Mutations of a minibinder designed against glycerol-3-phosphate dehydrogenase

The starting design was a 94-residue minibinder that lay with its second helix against a largely helical site on glycerol-3-phosphate dehydrogenase [NAD(P)+] from Bacteroidota. All structures and outcomes came from computational prediction, and none was measured.

Target sequence: MGMEYSSVMKNIYSIAAGICHGLKYGDNFQSVLISNAIQETNRFCNATNPLHRDINESAYLGDLLVTAYSKFSRNRLFGTMIGKGYSVKTAQIEMEMIAEGYYATKCIHEINEKFKVDMPIVNAVYEILYNRASPILKIRELTEKLK

Starting binder sequence: QSLLDFLEEDDDEVDEVLRAVASFIDEHRDLFFDEENGGSFTPQSKELLGLAVLIILEDYADEMGMDKAERIEFSKSFIKRFVSIFKKWLKANQ

Structure prediction before any mutation:
């Protein structure tokens, strides 16, 4: 079938979770962030591939969790450093690598220039990583927008 | 039947995380199950359920002060039990 954007977008939301963790947001916002990330992904996938509704889902969940763990950990660490106040470049130097969500954020943002799907979390991460927006201010804006 | 009520284990750290994940799934069932497919997972929901699990698991590991080796071992124990219970729950209720 076509590209599965949900797998790519997962890397972006791992960075977002890290930023919120670094800013010391608690479990209540964690739930809000996750539920809205699912909704954003559904909106984007429906807009870019509306026939992609097919499933055989329970068989892969264990494999998914195992194979996703190391990418998740890298993305979350990167986001945590950003939330603690590191610049993008300083965080990447300290990690001695570039987290996958850094590239994924730009890629999804550029694709969405065509589709214009409402993705407030992705947009906040993009602004923080690529336009030097304040993590404190952008996450505060999310707490006011997200339900 | 709620996933939280389906859990049988108690009194260990894996059970605490299982209950947190089950509570999240129960609270957000409409996000994970597609009405058009009789309540089946969507592919997007499967990926983002995986993300939710990893976030909850790592937040717990941070709270407990786990080092890298402890996180790996704990994660393996959790994943094994969660997948088993979740598959059984899906068969029993969906």

Along helix 2, binder L48, L51, L54 and I55 rested on a surface that included target Y13, I34, I38, L65 and F72. Binder E47 formed a salt bridge with target K10, as did binder D59 and D62 with target R76. Helix 3 lay against target L61 and L65, while helix 1 and the following loop covered target I34 and I38. Every mutation was made in the binder, and each trial was built on and compared with the best design so far, the baseline.

Trial 1 introduced H28S and R71Y, and predicted binding was weaker. Shortening loop residue 28 cost its contact with target S35. In helix 3, tyrosine removed a positive charge near target R76 and settled against target Y69, but binder L54 and E58 lost interactions with that ring, which may have offset any benefit.

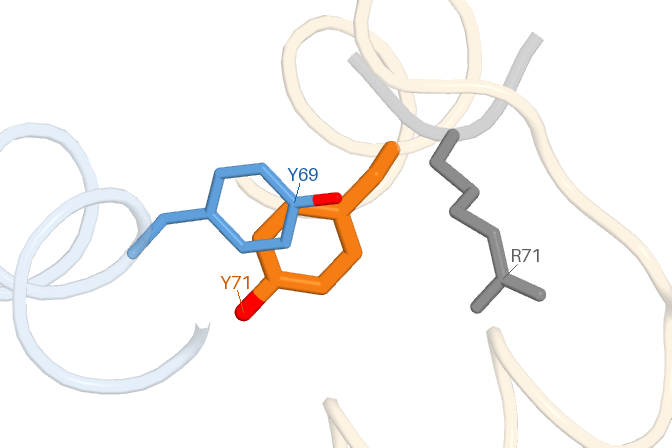
R71Y is shown beside target Y69, with the old side chain gray, the new one orange and the target's residues blue. In every panel, a dashed line is a polar contact in that particular model; only those that persist from model to model count as bonds in the text.

In trial 2, E36D and I55V left predicted affinity about the same. Loop position 36 made no steady contact in either form. The smaller valine gave up target A17 and Q30 but retained I34 and F72, suggesting that these hydrophobic partners mattered more.

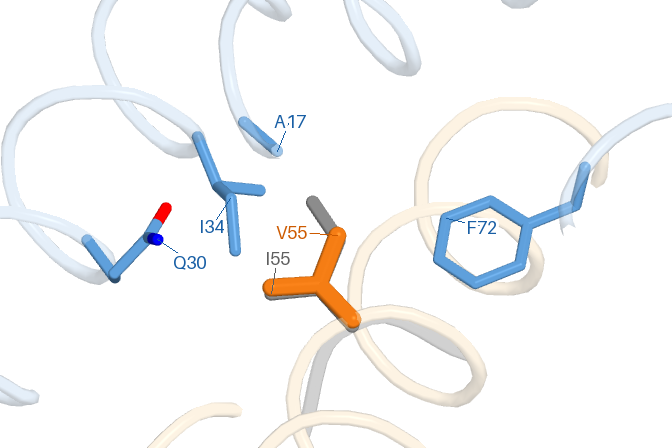
I55V is shown with target A17, Q30, I34 and F72.

Trial 3 combined L51E and I55E, making the design far less likely to bind, by the model. No reliable pose emerged. Binder L51 had lain against target K10, Y13 and F72, and I55 against I34 and F72, so burying carboxylates on this mostly nonpolar surface was probably costly.

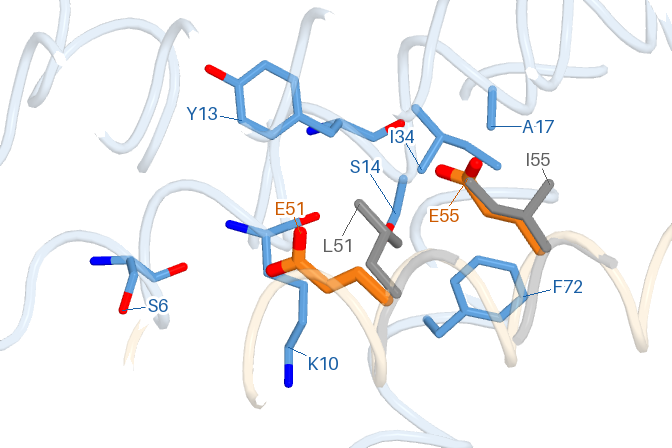
L51E and I55E are overlaid on the baseline's pose near target K10, Y13, I34 and F72.

With F24Y, I56R, D59W and D62H in trial 4, predicted affinity fell sharply. The model could not place the binder confidently. Binder F24 had contacted target I34, I56 had grazed target Q30, and both aspartates had paired with target R76. Losing these acids was one plausible cause among several.

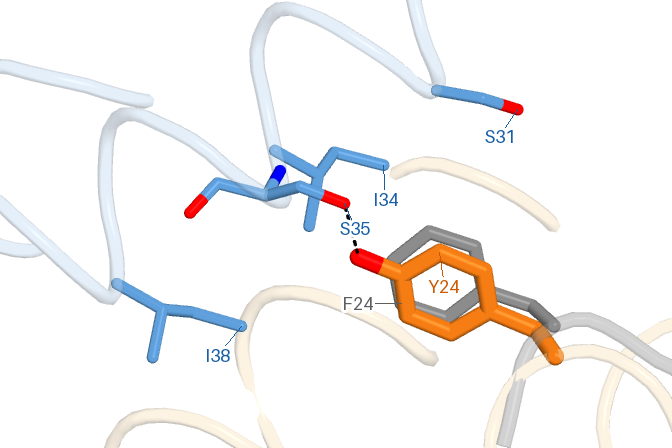
F24Y is shown with target S31, I34, S35 and I38.

Trial 5 tested L51I, L54Q, R71E and F86V, and predicted binding was much weaker. The pose was again uncertain. Glutamine put a polar group where leucine had covered target L65, A68, Y69 and F72, while β-branched residues replaced the side chains facing target Y13 and L61. Any benefit from an acid at 71, near target R76, could not be separated out.

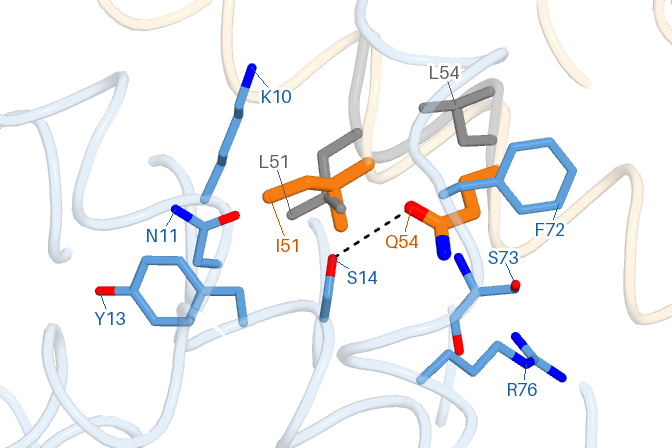
L54Q and L51I are shown near target K10, Y13, F72 and R76.

P43K and E58G, in trial 6, raised predicted affinity. At the start of helix 2, proline had touched target H52 and D54, whereas lysine reached target E4 and E57, whose acidity may have suited it. Glycine surrendered the glutamate's hydrogen bond to target Y69, but binder S75 now met that ring and binder D59 hydrogen-bonded to target Q30. Both mutations entered the baseline.

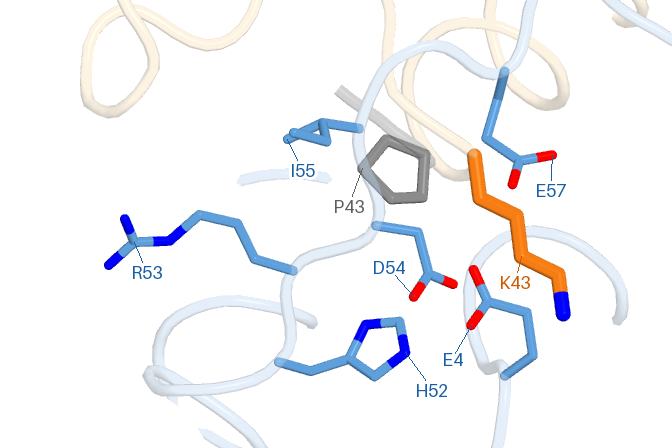
P43K is shown with target E4, H52, D54 and E57.

Trial 7 added N37R and I55M, and predicted binding was stronger. Loop position 37 had no steady contact before or after. Methionine kept target I34 and F72 and exchanged A17 and Q30 for Y13 and L33. Its long, flexible chain plausibly fitted this hydrophobic patch better, although it was not tested alone. Both mutations were carried forward.

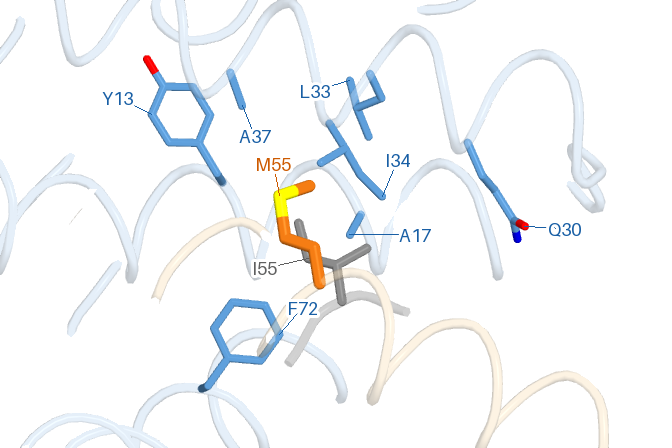
I55M is shown with target Y13, L33, I34 and F72.

In trial 8, R37W and K87A made little difference to predicted binding. Tryptophan lay against target R53, and alanine in helix 3 brushed target A59. Neither replaced residue had a steady contact in the baseline, consistent with tolerant positions at the rim.

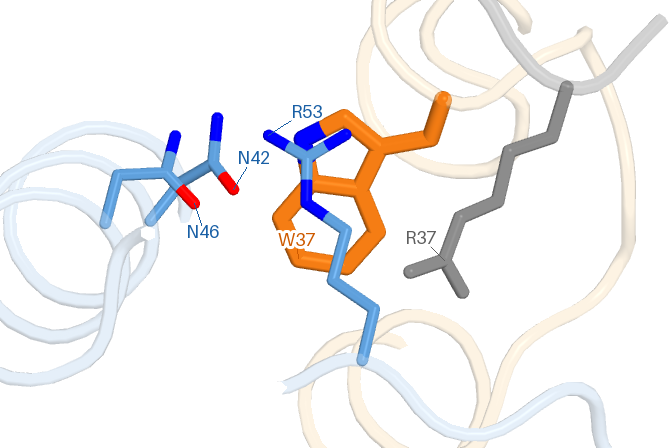
R37W is shown near target N42, N46 and R53, with the old binder overlaid on the new pose.

Trial 9 brought together H28L, E47A, L51E and M55S, and predicted affinity dropped steeply. No dependable complex was obtained. Binder H28 had only skimmed target S35, but E47A removed the charge paired with target K10. As in trial 3, both hydrophobic residues facing target Y13 or I34 became polar, the likeliest explanation.

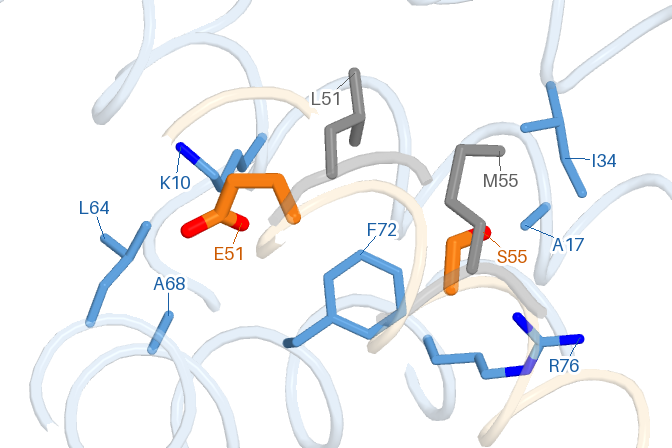
M55S and L51E are overlaid on the baseline's pose near target K10, I34, L64 and F72.

K43E and G50P, in trial 10, made the design much less likely to bind, by the model. Residue 43 left target I55 for H52, bringing its new negative charge close to target D54. Proline pressed on target K10, L61 and L65, which glycine had scarcely reached, while binder K46 lost target L61 and L64. Charge repulsion, distortion of helix 2 by proline, or both could have been responsible.

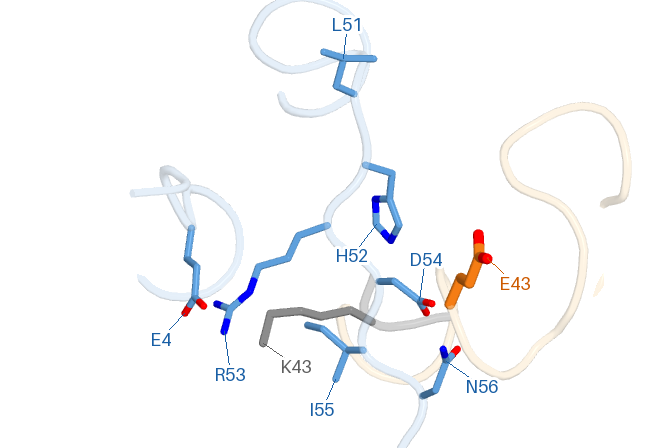
K43E is shown with target E4, H52, D54 and I55.

Trial 11 paired L31Y with K87L, and predicted binding was far weaker. Tyrosine preserved the loop leucine's contacts with target S35, I38 and Q39 and added hydrogen bonds to S35 and Q39. Position 87 stayed clear of the target. Binder L54 lost target Y69, but the contacts did not explain so large a decline.

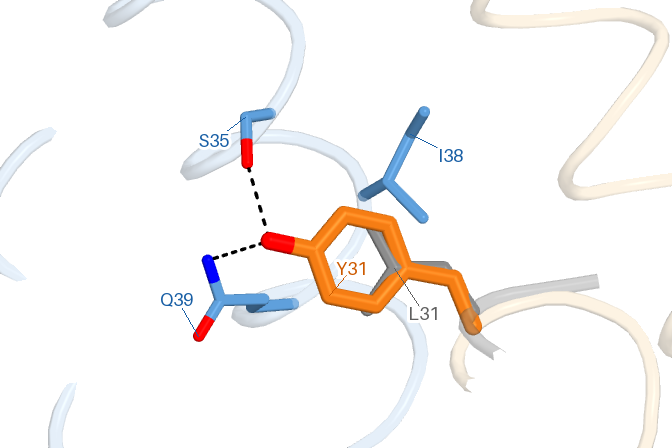
L31Y is shown with target S35, I38 and Q39.

After K46Q and E47R in trial 12, predicted affinity was essentially unchanged. Glutamine covered target L61 and L64 as lysine had. The charge reversal at 47 traded a salt bridge with target K10 for one with target E4, suggesting that this position, between opposite charges, could use either.

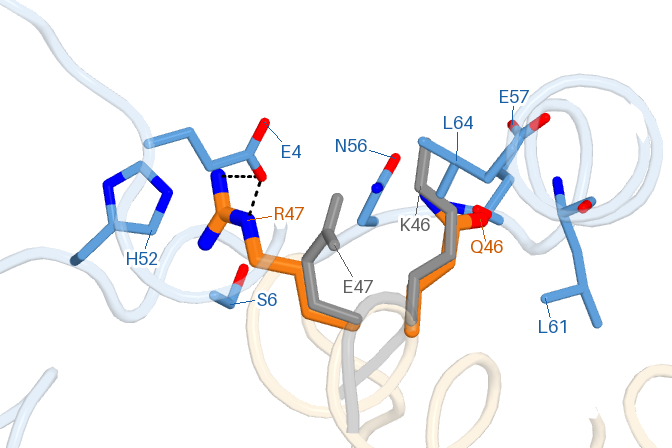
E47R and K46Q are shown with target E4, S6, L61 and L64.

Trial 13 made F41W, K46V, G58E and I79F, with no clear change in predicted binding. The loop tryptophan gained target E57, and valine lay against target I55, E57, Y60 and L61. The restored glutamate recovered its hydrogen bond to target Y69, while F79 extended from target L65 to V66 and Y69. The added contacts brought no net benefit.

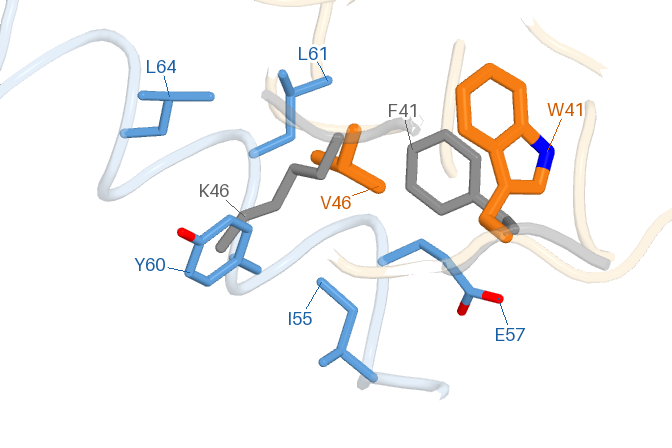
K46V and F41W are shown with target I55, E57, Y60 and L61.

In trial 14, A52D and K87A greatly lowered predicted affinity. The binder had no convincing pose. Because K87A had been tolerated in trial 8, A52D was the likelier cause. This helix 2 alanine had lightly touched target I34 and I38, a nonpolar setting poorly suited to aspartate.

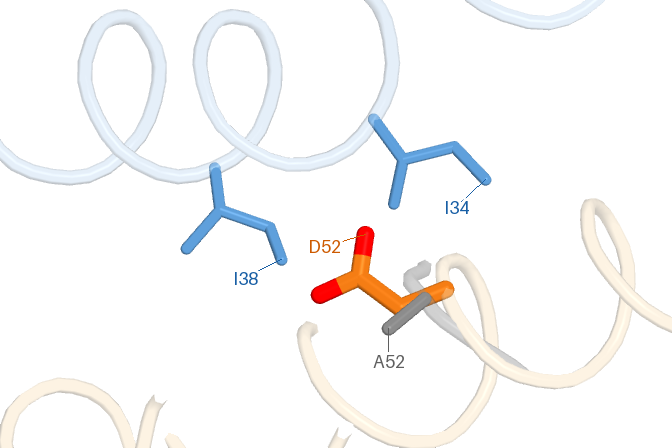
A52D is overlaid on the baseline's pose beside target I34 and I38.

Trial 15 introduced K46I, A61Q, I79F and K87E, and the design was more likely to bind, by the model. Isoleucine kept target L61 and exchanged L64 for I55 and Y60, a fitting environment for a nonpolar side chain. Binder Q61 and E87 replaced residues without steady contacts, hydrogen-bonding to target Y69 and touching target S58, respectively. Binder F79 added target Y69 to L65, although it had given no net gain in the combination of trial 13. All four mutations joined the baseline, with their individual contributions unresolved.

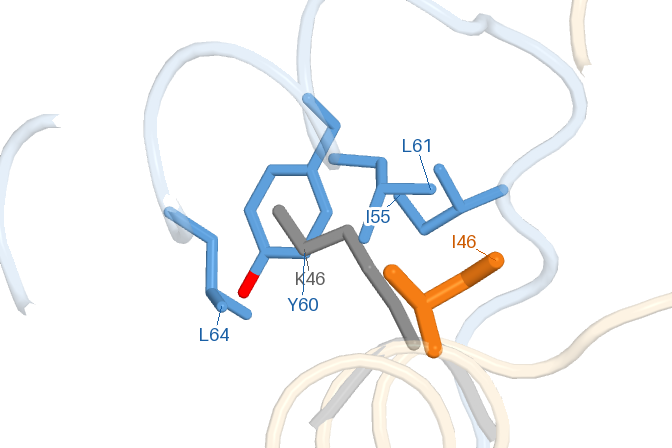
K46I is shown with target I55, Y60, L61 and L64.

With L31Y and F86L in trial 16, predicted binding weakened. The pose shifted, leaving tyrosine on target I38 alone and residue 86 on target L61 without S58. Binder F24 and F32 also lost target I38. Together with trial 11, this suggested that tyrosine fitted poorly at 31, although it was never isolated.

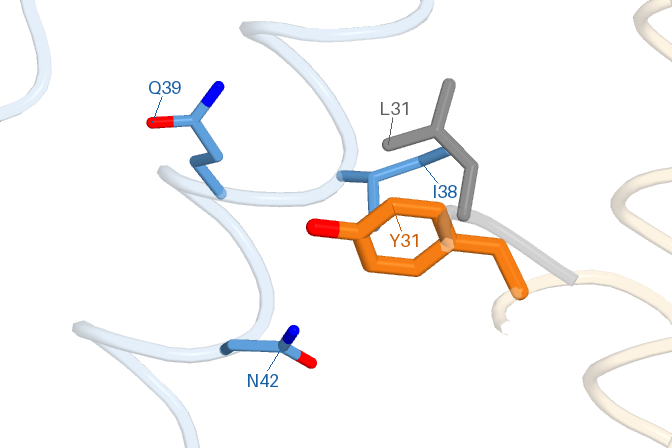
L31Y is shown near target I38, Q39 and N42, with the old binder overlaid on the new pose.

Trial 17 tested D62I and F79L, and predicted affinity fell. Isoleucine still touched target H21 and R76 but could not maintain the aspartate's salt bridge to R76. Leucine retained target L65 and lost Y69. Either loss could have contributed.

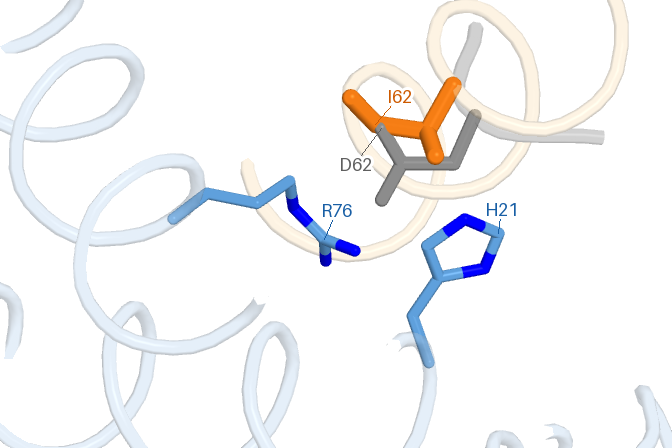
D62I is shown with target H21 and R76.

L48M, L54I, S75L and F79A, in trial 18, made predicted binding much weaker. Methionine kept target I38 and T41 but exchanged N42 for S6, and binder Q44 lost hydrogen bonds to target N46 and L51. Binder L75 stayed on target Y69, whereas residues 54 and 79 both lost it. Poorer coverage of that ring and disruption around binder Q44 were both plausible causes.

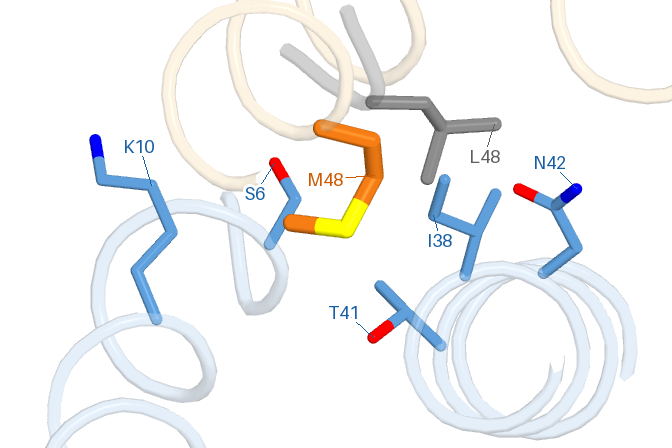
L48M is shown with target S6, I38, T41 and N42.

The best design overall came from trial 15 and carried N37R, P43K, K46I, I55M, E58G, A61Q, I79F and K87E. Its predicted binding was far stronger than that of the starting design, and its interface was modelled with confidence. In that model, binder K43 and R37 formed salt bridges with target E4 and D54, respectively.

Final binder sequence: QSLLDFLEEDDDEVDEVLRAVASFIDEHRDLFFDEERGGSFTKQSIELLGLAVLMILGDYQDEMGMDKAERIEFSKSFFKRFVSIFEKWLKANQ

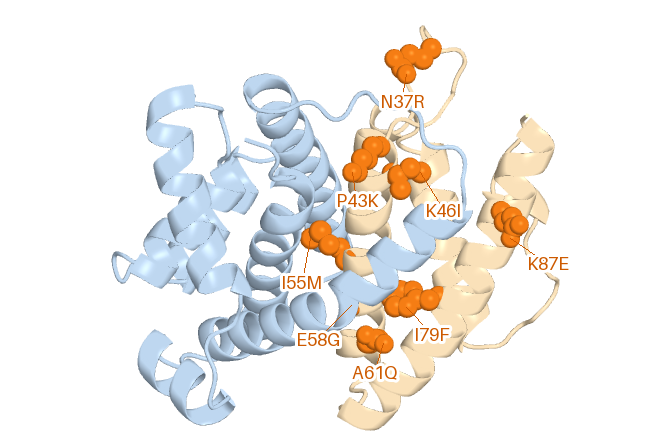
The final complex is shown with the target pale blue, the binder pale orange and side chains differing from the start as orange spheres.

The predictions favored a hydrophobic face on helix 2, with leucines at binder positions 48, 51 and 54 and methionine at 55 covering target Y13, I34, I38, L65 and F72. The best combination also placed isoleucine at binder 46 and phenylalanine at 86 against target L61, and glutamine at 61 and phenylalanine at 79 against target Y69. At the edges, it had lysine at binder 43 near target E4 and aspartates at 59 and 62 facing target R76, while binder 47 accepted either charge. Since mutations were always tested together, these preferences remained inferences. The predictions favored avoiding acidic or polar residues at binder 51, 52, 54 and 55, glutamate at 43, proline at 50, tyrosine at 31, and loss of the acid at 62 or the aromatic ring at 79 and 86.